# Side-chain replacements in a minibinder against prefoldin subunit 1

The starting design was a 71-residue minibinder modelled against the strands and neighbouring helices of prefoldin subunit 1 from land plants (Embryophyta). All structures were predicted, and each effect came from comparing computed interfaces rather than from measurement.

Target sequence: MGFSAIAWHKVQVQMRNKEGDKKRAYLTLEELRQLSDDTNTYKSIGRTFVLEPKSALMEEQEQKLKDSETAIASLQTSKEYLEKQMAEVENNLRELLQQDPTLTRQIMSMSV

Starting design: SPRRYRATFRLLATDEEFEFDVALADNEEVTATSDDGRLTATFRRVGDRATAKNITLEDEGVGILTIERID

Computed backbone of the complex, before any changes:
Amino acid sequence: MGFSAIAWHKVQVQMRNKEGDKKRAYLTLEELRQLSDDTNTYKSIGRTFVLEPKSALMEEQEQKLKDSETAIASLQTSKEYLEKQMAEVENNLRELLQQDPTLTRQIMSMSV
Amino acid sequence: SPRRYRATFRLLATDEEFEFDVALADNEEVTATSDDGRLTATFRRVGDRATAKNITLEDEGVGILTIERID
């Protein structure tokens, strides 16, 4: 497994994590909008949940949503670049194997 | 005499809930742990109002707390 394939898997994991962050922020915002203004809302700071106004929490979640969207877009670009690199390596290998039948035979015998 | 309260803390987005059943005399402060042992909070009653502070949980996010008298 080459460097590009390892990097591609890392990007996939990072994208999945950021998509989770985005979903949590979106769902939290949706729920906050449904609350009355007199509801006691809390956010975590370390191990403690501290009272925080609904409006401040919404602003924070909106920023998290925006940041997650930006991160996902950047990761998608990196993924596309890595996919192109991997496809080019595959094409070069295919061409090499077509030029040298001995290499094809060696590769087919490697499962011993 | 003491009044009985049910408190519910809910984490948004995950929909996890933590429940407490506490008895509070006037001006009494009681630290309680949720039934599952994960959340600790300090409850206090002043007259007709009950409040909570020092809500601790090994989790992250946004939560809401409701406290209802049940007796």
């Amino acid at each position: 497994m080459g460097f590009s394939a390892i990097a591609w898997h890392k990007v996939q994991v990072q994208m999945r994590n950021k998509e989770g962050d985005k979903k949590r922020a979106y769902l939290t915002l949706e729920e906050l909008r449904q609350l009355s203004d007199d509801t006691n809302t809390y956010k975590s700071i370390g191990r403690t949940f501290v009272l925080e106004p609904k409006s401040a929490l919404m602003e924070e979640q909106e920023q998290k949503l925006k940041d997650s969207e930006t991160a996902i877009a950047s990761l998608q670009t990196s993924k596309e670049y890595l996919e192109k690199q991997m496809a080019e390596v595959e094409n070069n290998l295919r061409e090499l194997l077509q030029q040298d039948p001995t290499l094809t035979r060696q590769i087919m015998s490697m499962s011993v | 005499s003491p009044r009985r309260y049910r408190a519910t803390f809910r984490l948004l987005a995950t929909d996890e809930e933590f429940e407490f059943d506490v008895a509070l005399a006037d001006n009494e402060e009681v630290t309680a742990t949720s039934d599952d042992g994960r959340l600790t909070a300090t409850f206090r009653r002043v007259g007709d109002r009950a409040t909570a502070k020092n809500i601790t949980l090994e989790d992250e996010g946004v939560g809401i707390l409701t406290i209802e008298r049940i007796d």

Binder residues Ile55, Leu57, Gly61, Gly63 and Leu65 formed backbone hydrogen bonds with target residues Phe49, Arg47, Ser44, Tyr42 and Asn40, respectively. Nonpolar binder side chains, including Phe9, Leu11 and Ile55, covered the aromatic patch formed by target Tyr42 and Phe49, while binder Leu12 and Val62 rested against the helices. Salt bridges joined binder Arg10 to target Glu31 and binder Glu58 to target Arg47. Each trial modified the best design so far, termed the parent sequence.

## Trial 1: I55N/E58Q/D59T

Against the target, the I55N/E58Q/D59T variant was predicted to perform far worse than the parent sequence. It could not be placed reliably. Binder Ile55 had packed against target Tyr42 and Phe49, and Glu58 had paired with target Arg47, whereas Asp59 made only glancing contact. Losing nonpolar cover and a charge pair together was a plausible cause.

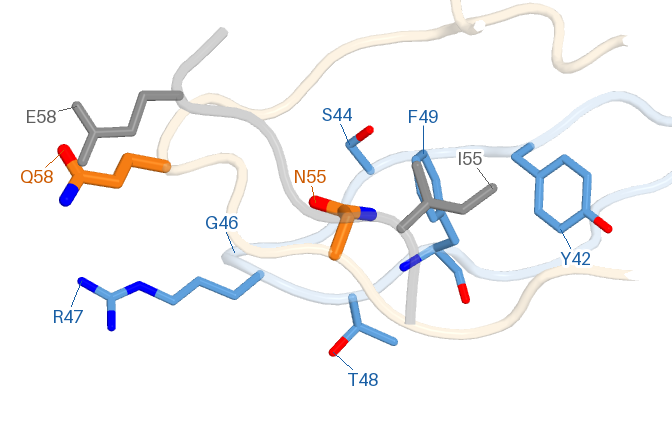
I55N/E58Q near target Tyr42, Arg47 and Phe49, with old side chains in gray, new ones in orange and target residues in blue. Here and below, any dashes link polar atoms that lie close in one sampled model; some don't hold up in repeat predictions, and the text doesn't count them.

## Trial 2: E60S/V62W

E60S/V62W left the design a weaker binder in the prediction. Binder Val62 had fitted against target Thr28 and Leu57. The larger tryptophan no longer reached Thr28 and lay against target Tyr42, Lys43, Glu52, Ala56, Leu57 and Glu60, hydrogen bonding to the last. Binder position 60 stayed peripheral, and binder Leu12 exchanged target Glu31 for Leu57. Broader contact thus did not mean a better fit, perhaps because the bulky ring disturbed the seating on the helices.

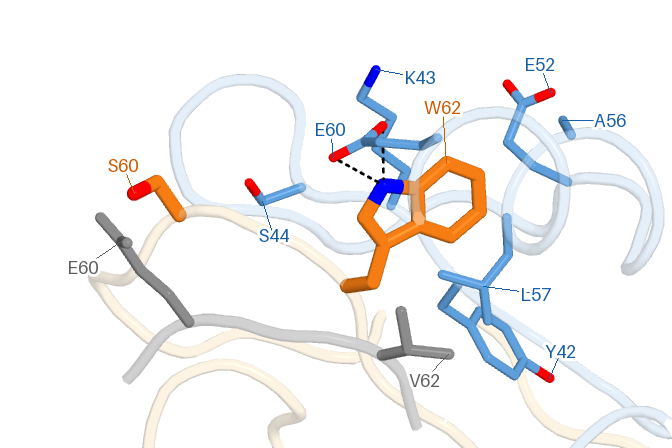
V62W/E60S with target residues including Tyr42, Lys43, Leu57 and Glu60.

## Trial 3: A52M/G63N/I64T

Introducing A52M/G63N/I64T produced a large decline in predicted binding. No dependable complex emerged. In the parent sequence, Ala52 had grazed target Tyr42, Gly63 had bonded to that residue's backbone, and Ile64 had contacted target Leu35 and Thr39. Asparagine may have been hard to accommodate where the backbones met, although its effect was not isolated.

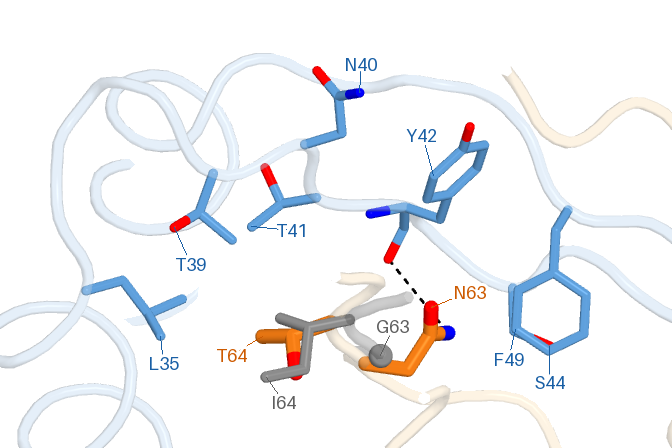
I64T/G63N with target Leu35, Thr39, Tyr42 and their neighbours.

## Trial 4: F20L/D59L

The F20L/D59L variant was predicted to perform better than the parent sequence and took its place. Binder position 20 made no consistent target contact before or after, and Leu59, like the aspartate, only brushed target Ser44 and Phe49. Binder Leu65 even lost its backbone bond to target Asn40. The contacts did not explain the gain.

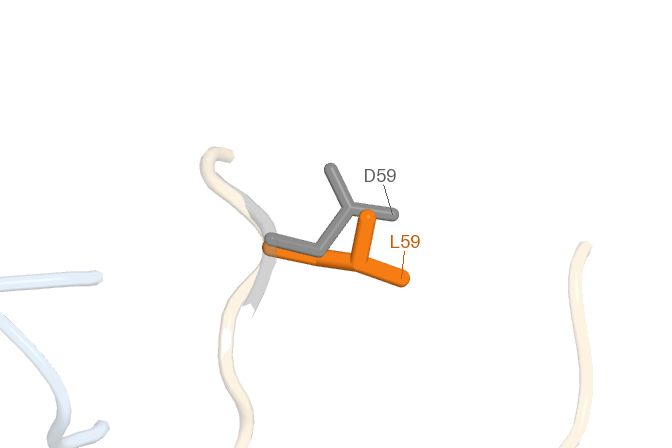
D59L, with no target residue near enough to be drawn.

## Trial 5: E58Y/G61S/G63N

E58Y/G61S/G63N left a much weaker predicted binder. Its position on the target was uncertain. Tyrosine removed the charge that had paired with target Arg47, and side chains were added to two glycines that had hydrogen bonded to target Ser44 and Tyr42. Glycine permits close approach and unusual backbone angles, so either crowding or strain could have contributed.

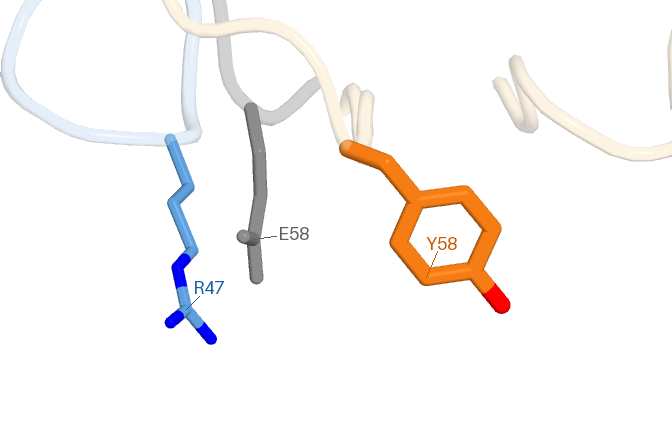
E58Y beside target Arg47.

## Trial 6: T56W/L57E

With T56W/L57E came a steep decline in modelled binding. Binder Glu57 kept the backbone bond to target Arg47 but lost the leucine's packing against target Phe49. New contacts from binder Trp56 to Arg47 and binder Leu59 to Phe49 did not compensate. A carboxylate was probably a poor neighbour for the aromatic patch, though the tryptophan may have shared responsibility.

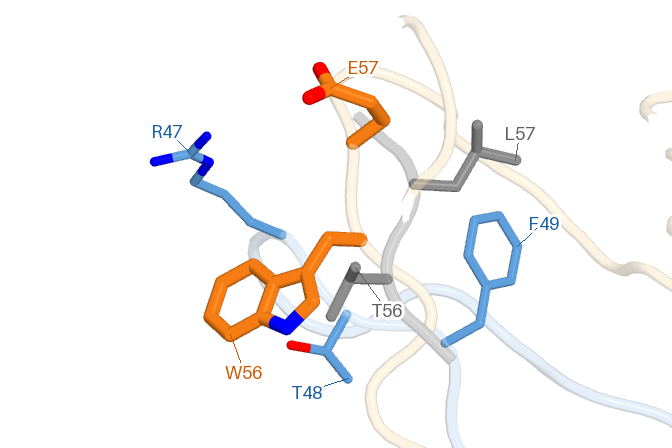
L57E/T56W with target Arg47, Thr48 and Phe49.

## Trial 7: L12R/L59S

The L12R/L59S variant performed far worse than the parent sequence in the prediction. Binder Leu12 had lain across target Thr28, Glu31 and Leu32, whereas arginine engaged only Glu31, forming a salt bridge. Binder Ser59 packed against target Phe49, and hydrogen bonds appeared to target Tyr42 and Asn40, but binder Ala13 lost its bond to Glu31 and Ile64 its contact with target Thr39. The new polar interactions apparently could not replace nonpolar packing on the helix.

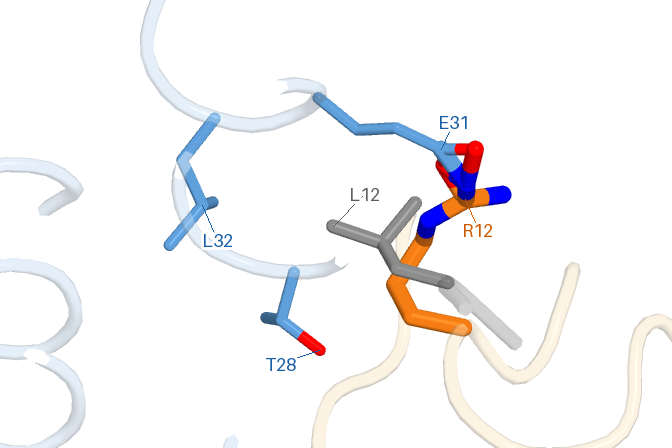
L12R with target Thr28, Glu31 and Leu32.

## Trial 8: G61E/L65F

G61E/L65F made the design a far weaker binder by computation. No trustworthy binding mode was found. Binder Gly61 had hydrogen bonded to target Ser44, and Leu65 had leaned on target Tyr42. Both replacements added bulk, and glutamate may have obstructed the close approach of the binder loop to the target strand.

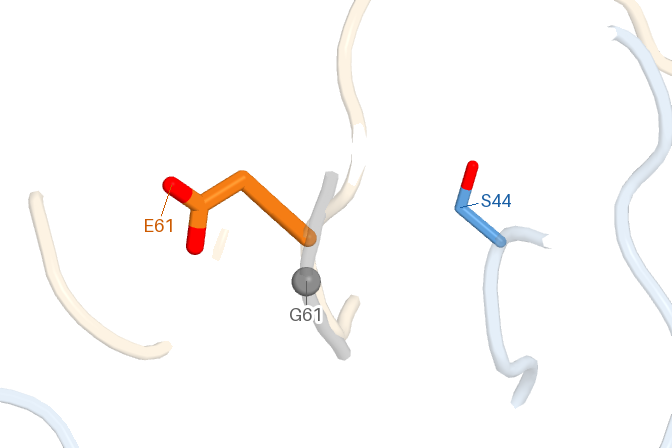
G61E beside target Ser44.

## Trial 9: D15K/G63A

Introducing D15K/G63A improved predicted binding, and both replacements were carried forward. Binder Ala63 preserved the backbone bond to target Tyr42 and added packing against target Phe49, suggesting room for a methyl group where the asparagine variants had fared badly. Binder Lys15 brought a positive charge just within reach of target Glu31, which the aspartate had not steadily contacted, while binder Ala13 lost its bond to that residue. Either replacement could have supplied the benefit.

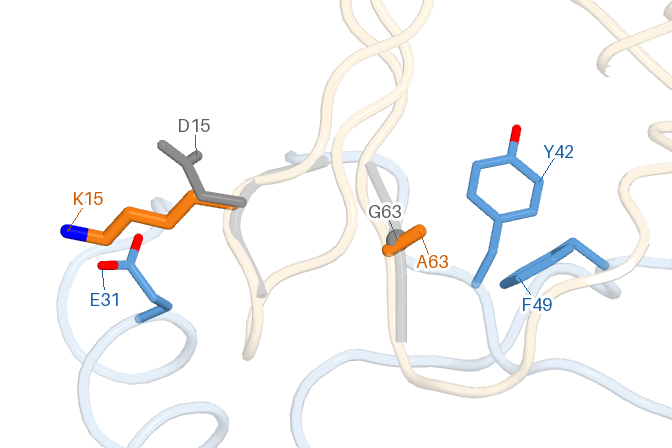
G63A/D15K with target Glu31, Tyr42 and Phe49.

## Trial 10: L11D/A52I

Against the target, L11D/A52I was computed to perform far worse than the parent sequence. Binder Asp11 gave up the leucine's contact with target Phe49, and Ile52 lost the alanine's light touch on target Tyr42. Binder Phe9 and Leu12 also withdrew from target Tyr42 and Thr28, respectively, suggesting that packing had loosened beyond the replaced positions.

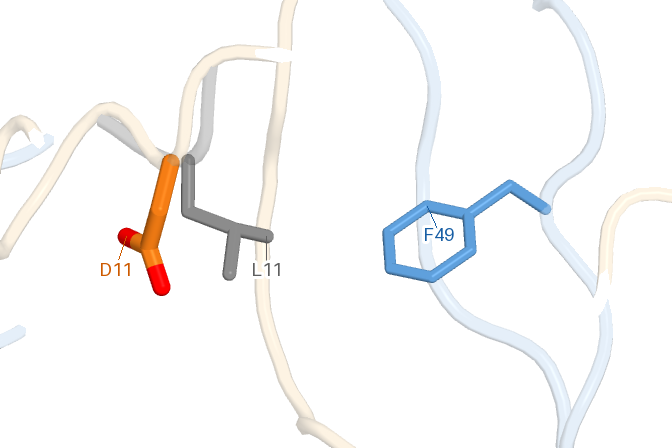
L11D beside target Phe49.

## Trial 11: R49E/L57A/T66V

R49E/L57A/T66V left the design a much weaker binder in the model. Its placement was unresolved. Of these binder positions, only Leu57 had consistently touched the target, at Arg47 and Phe49. Alanine offered less surface to the ring, but the charge reversal at binder position 49 or the valine at 66 might equally have affected the binder's own fold.

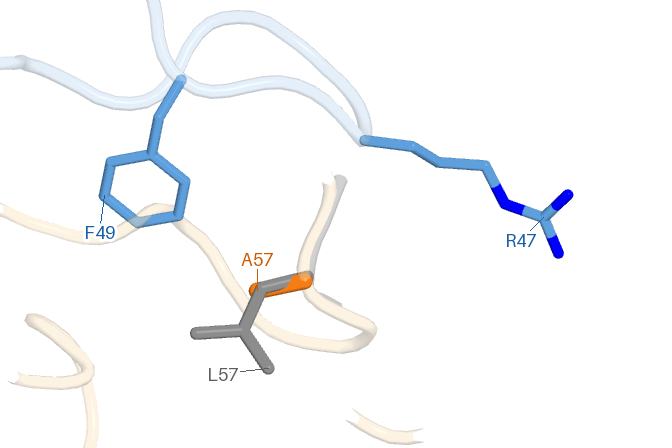
L57A near target Arg47 and Phe49, with the variant laid onto the pose of the parent sequence.

## Trial 12: F9M/K15Y/G61S

F9M/K15Y/G61S brought a large drop in expected binding. The complex could not be modelled with confidence. Binder Phe9 had covered target Tyr42 and Phe49, Lys15 had approached target Glu31, and Gly61 had bonded to target Ser44. The result again fitted a need for glycine at position 61, although an aromatic ring and a positive charge were also removed.

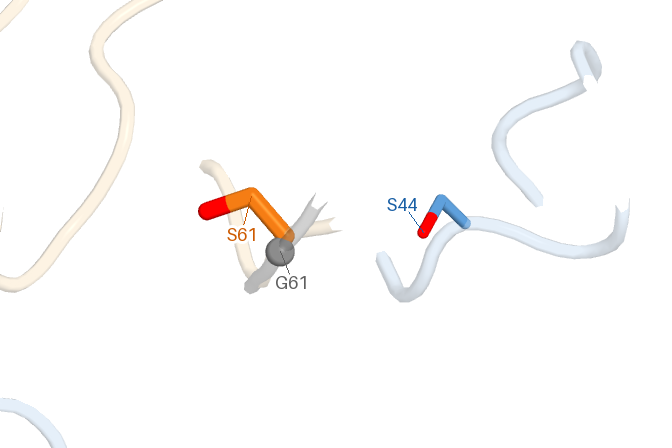
G61S beside target Ser44.

## Trial 13: R10Q/L59K

The R10Q/L59K variant was predicted to perform about on par with the parent sequence, which was retained. Binder Gln10 lost the arginine's salt bridge to target Glu31, while binder Lys15 now packed against that glutamate and possibly compensated. Binder Lys59 only skimmed target Ser44 and Phe49, as leucine had, consistent with a tolerant position at the rim.

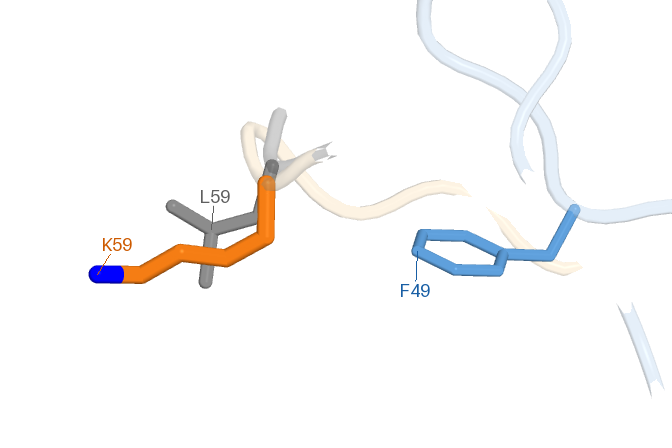
L59K near target Phe49.

## Trial 14: L39V/L57S/I64S

L39V/L57S/I64S yielded a stronger predicted binder, which became the parent sequence. Binder Ser57 retained both the backbone bond to target Arg47 and contact with target Phe49, so a large side chain was not required there. Binder Ser64 only grazed target Leu35 and Thr39, where isoleucine had packed, and binder position 39 remained outside the interface.

Elsewhere, binder Leu12, Lys15 and Leu59 gained packing against target Leu35, Glu31 and Phe49, respectively, while Phe9 left target Tyr42. Smaller side chains may have let their neighbours settle closer, but no single replacement could be credited.

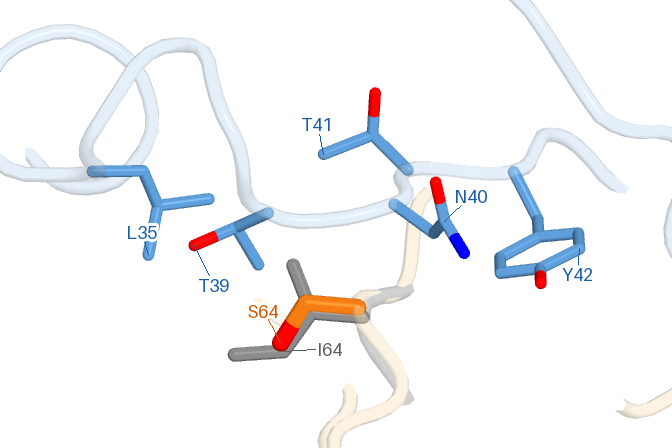
I64S with target Leu35, Thr39, Asn40, Thr41 and Tyr42.

## Trial 15: F9H/A13M/E58G

Introducing F9H/A13M/E58G caused a sharp decline in computed binding. Binder His9 still met target Phe49, and Met13 extended the alanine's contact with target Arg24 to Leu27. Binder Gly58, however, lost both the salt bridge and packing with target Arg47, a plausible source of the decline. Binder Leu12 and Ser57 also lost packing with target Thr28 and Phe49, respectively.

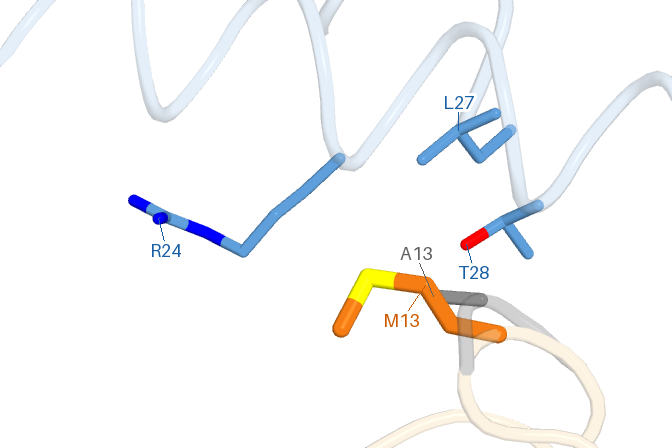
A13M with target Arg24, Leu27 and Thr28.

## Trial 16: E58D/G61E

The E58D/G61E variant was predicted to perform far worse than the parent sequence. It adopted no reliable pose. Aspartate preserved the negative charge that had faced target Arg47, which cast suspicion on replacing the glycine bonded to target Ser44. The shorter reach of aspartate could also have mattered.

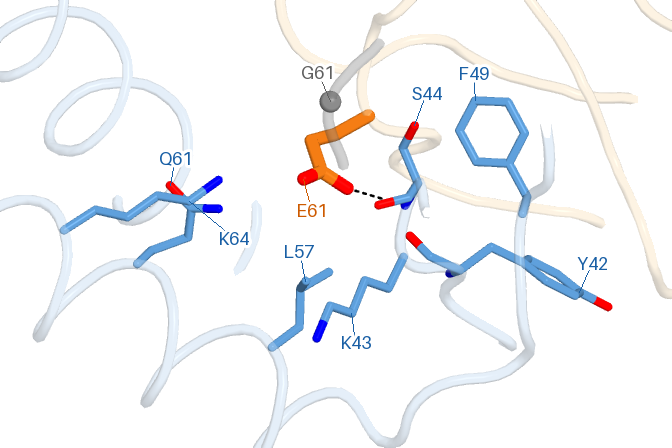
G61E with target residues including Tyr42, Lys43, Ser44 and Phe49.

## Trial 17: L11E/T56Y

L11E/T56Y left a roughly equally good binder in the prediction and was not carried forward. Binder Glu11 lost contact with target Phe49, and Leu12 with target Leu35, while Tyr56 packed against target Thr48, which threonine had scarcely reached. Either the tyrosine offset these losses, or binder Leu11 mattered less than L11D/A52I had suggested.

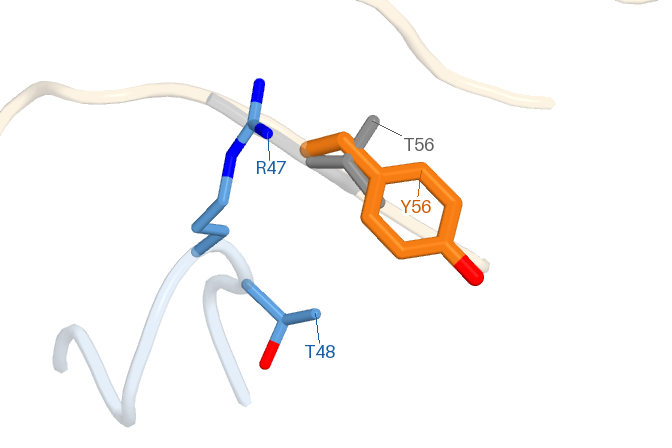
T56Y with target Arg47 and Thr48.

## D15K/F20L/L39V/L57S/D59L/G63A/I64S

The best design combined the replacements from trials 4, 9 and 14. It was predicted to bind far better than the starting design, with a confidently modelled interface.

Final design: SPRRYRATFRLLATKEEFELDVALADNEEVTATSDDGRVTATFRRVGDRATAKNITSELEGVASLTIERID

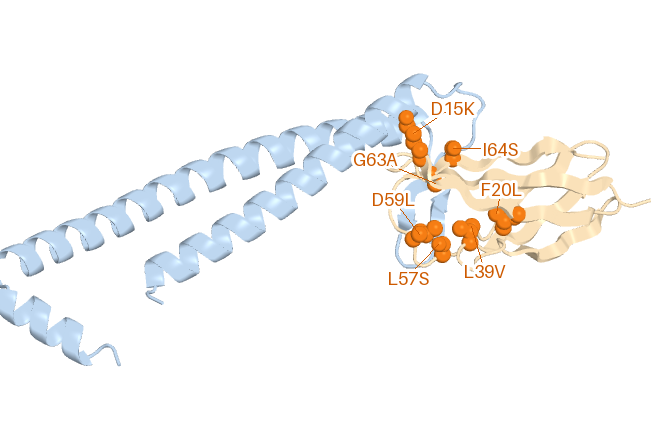
The final complex, with the target in pale blue, the binder in pale orange and side chains that differ from the start as orange spheres.

## What the predictions favored

The predictions favored a binder that ran along the target strands, with backbone hydrogen bonds from binder positions 55, 57, 61, 63 and 65. Target Tyr42 and Phe49 were best covered by mostly nonpolar side chains, including binder Phe9, Ile55, Leu59, Leu65 and a small alanine at 63. The target helices suited leucine at binder position 12 and compact valine at 62. Charge pairing involved binder Glu58 with target Arg47, and binder Arg10 and Lys15 with target Glu31, although Arg10 appeared dispensable. Serine was accommodated at binder positions 57 and 64.

The predictions most consistently disfavored replacing binder Gly61 or Glu58. They also argued against replacing Phe9, and against asparagine at 63, arginine at 12, glutamate at 57, tryptophan at 62 and larger residues at 52. Because every trial combined replacements, these preferences for individual positions remained inferences.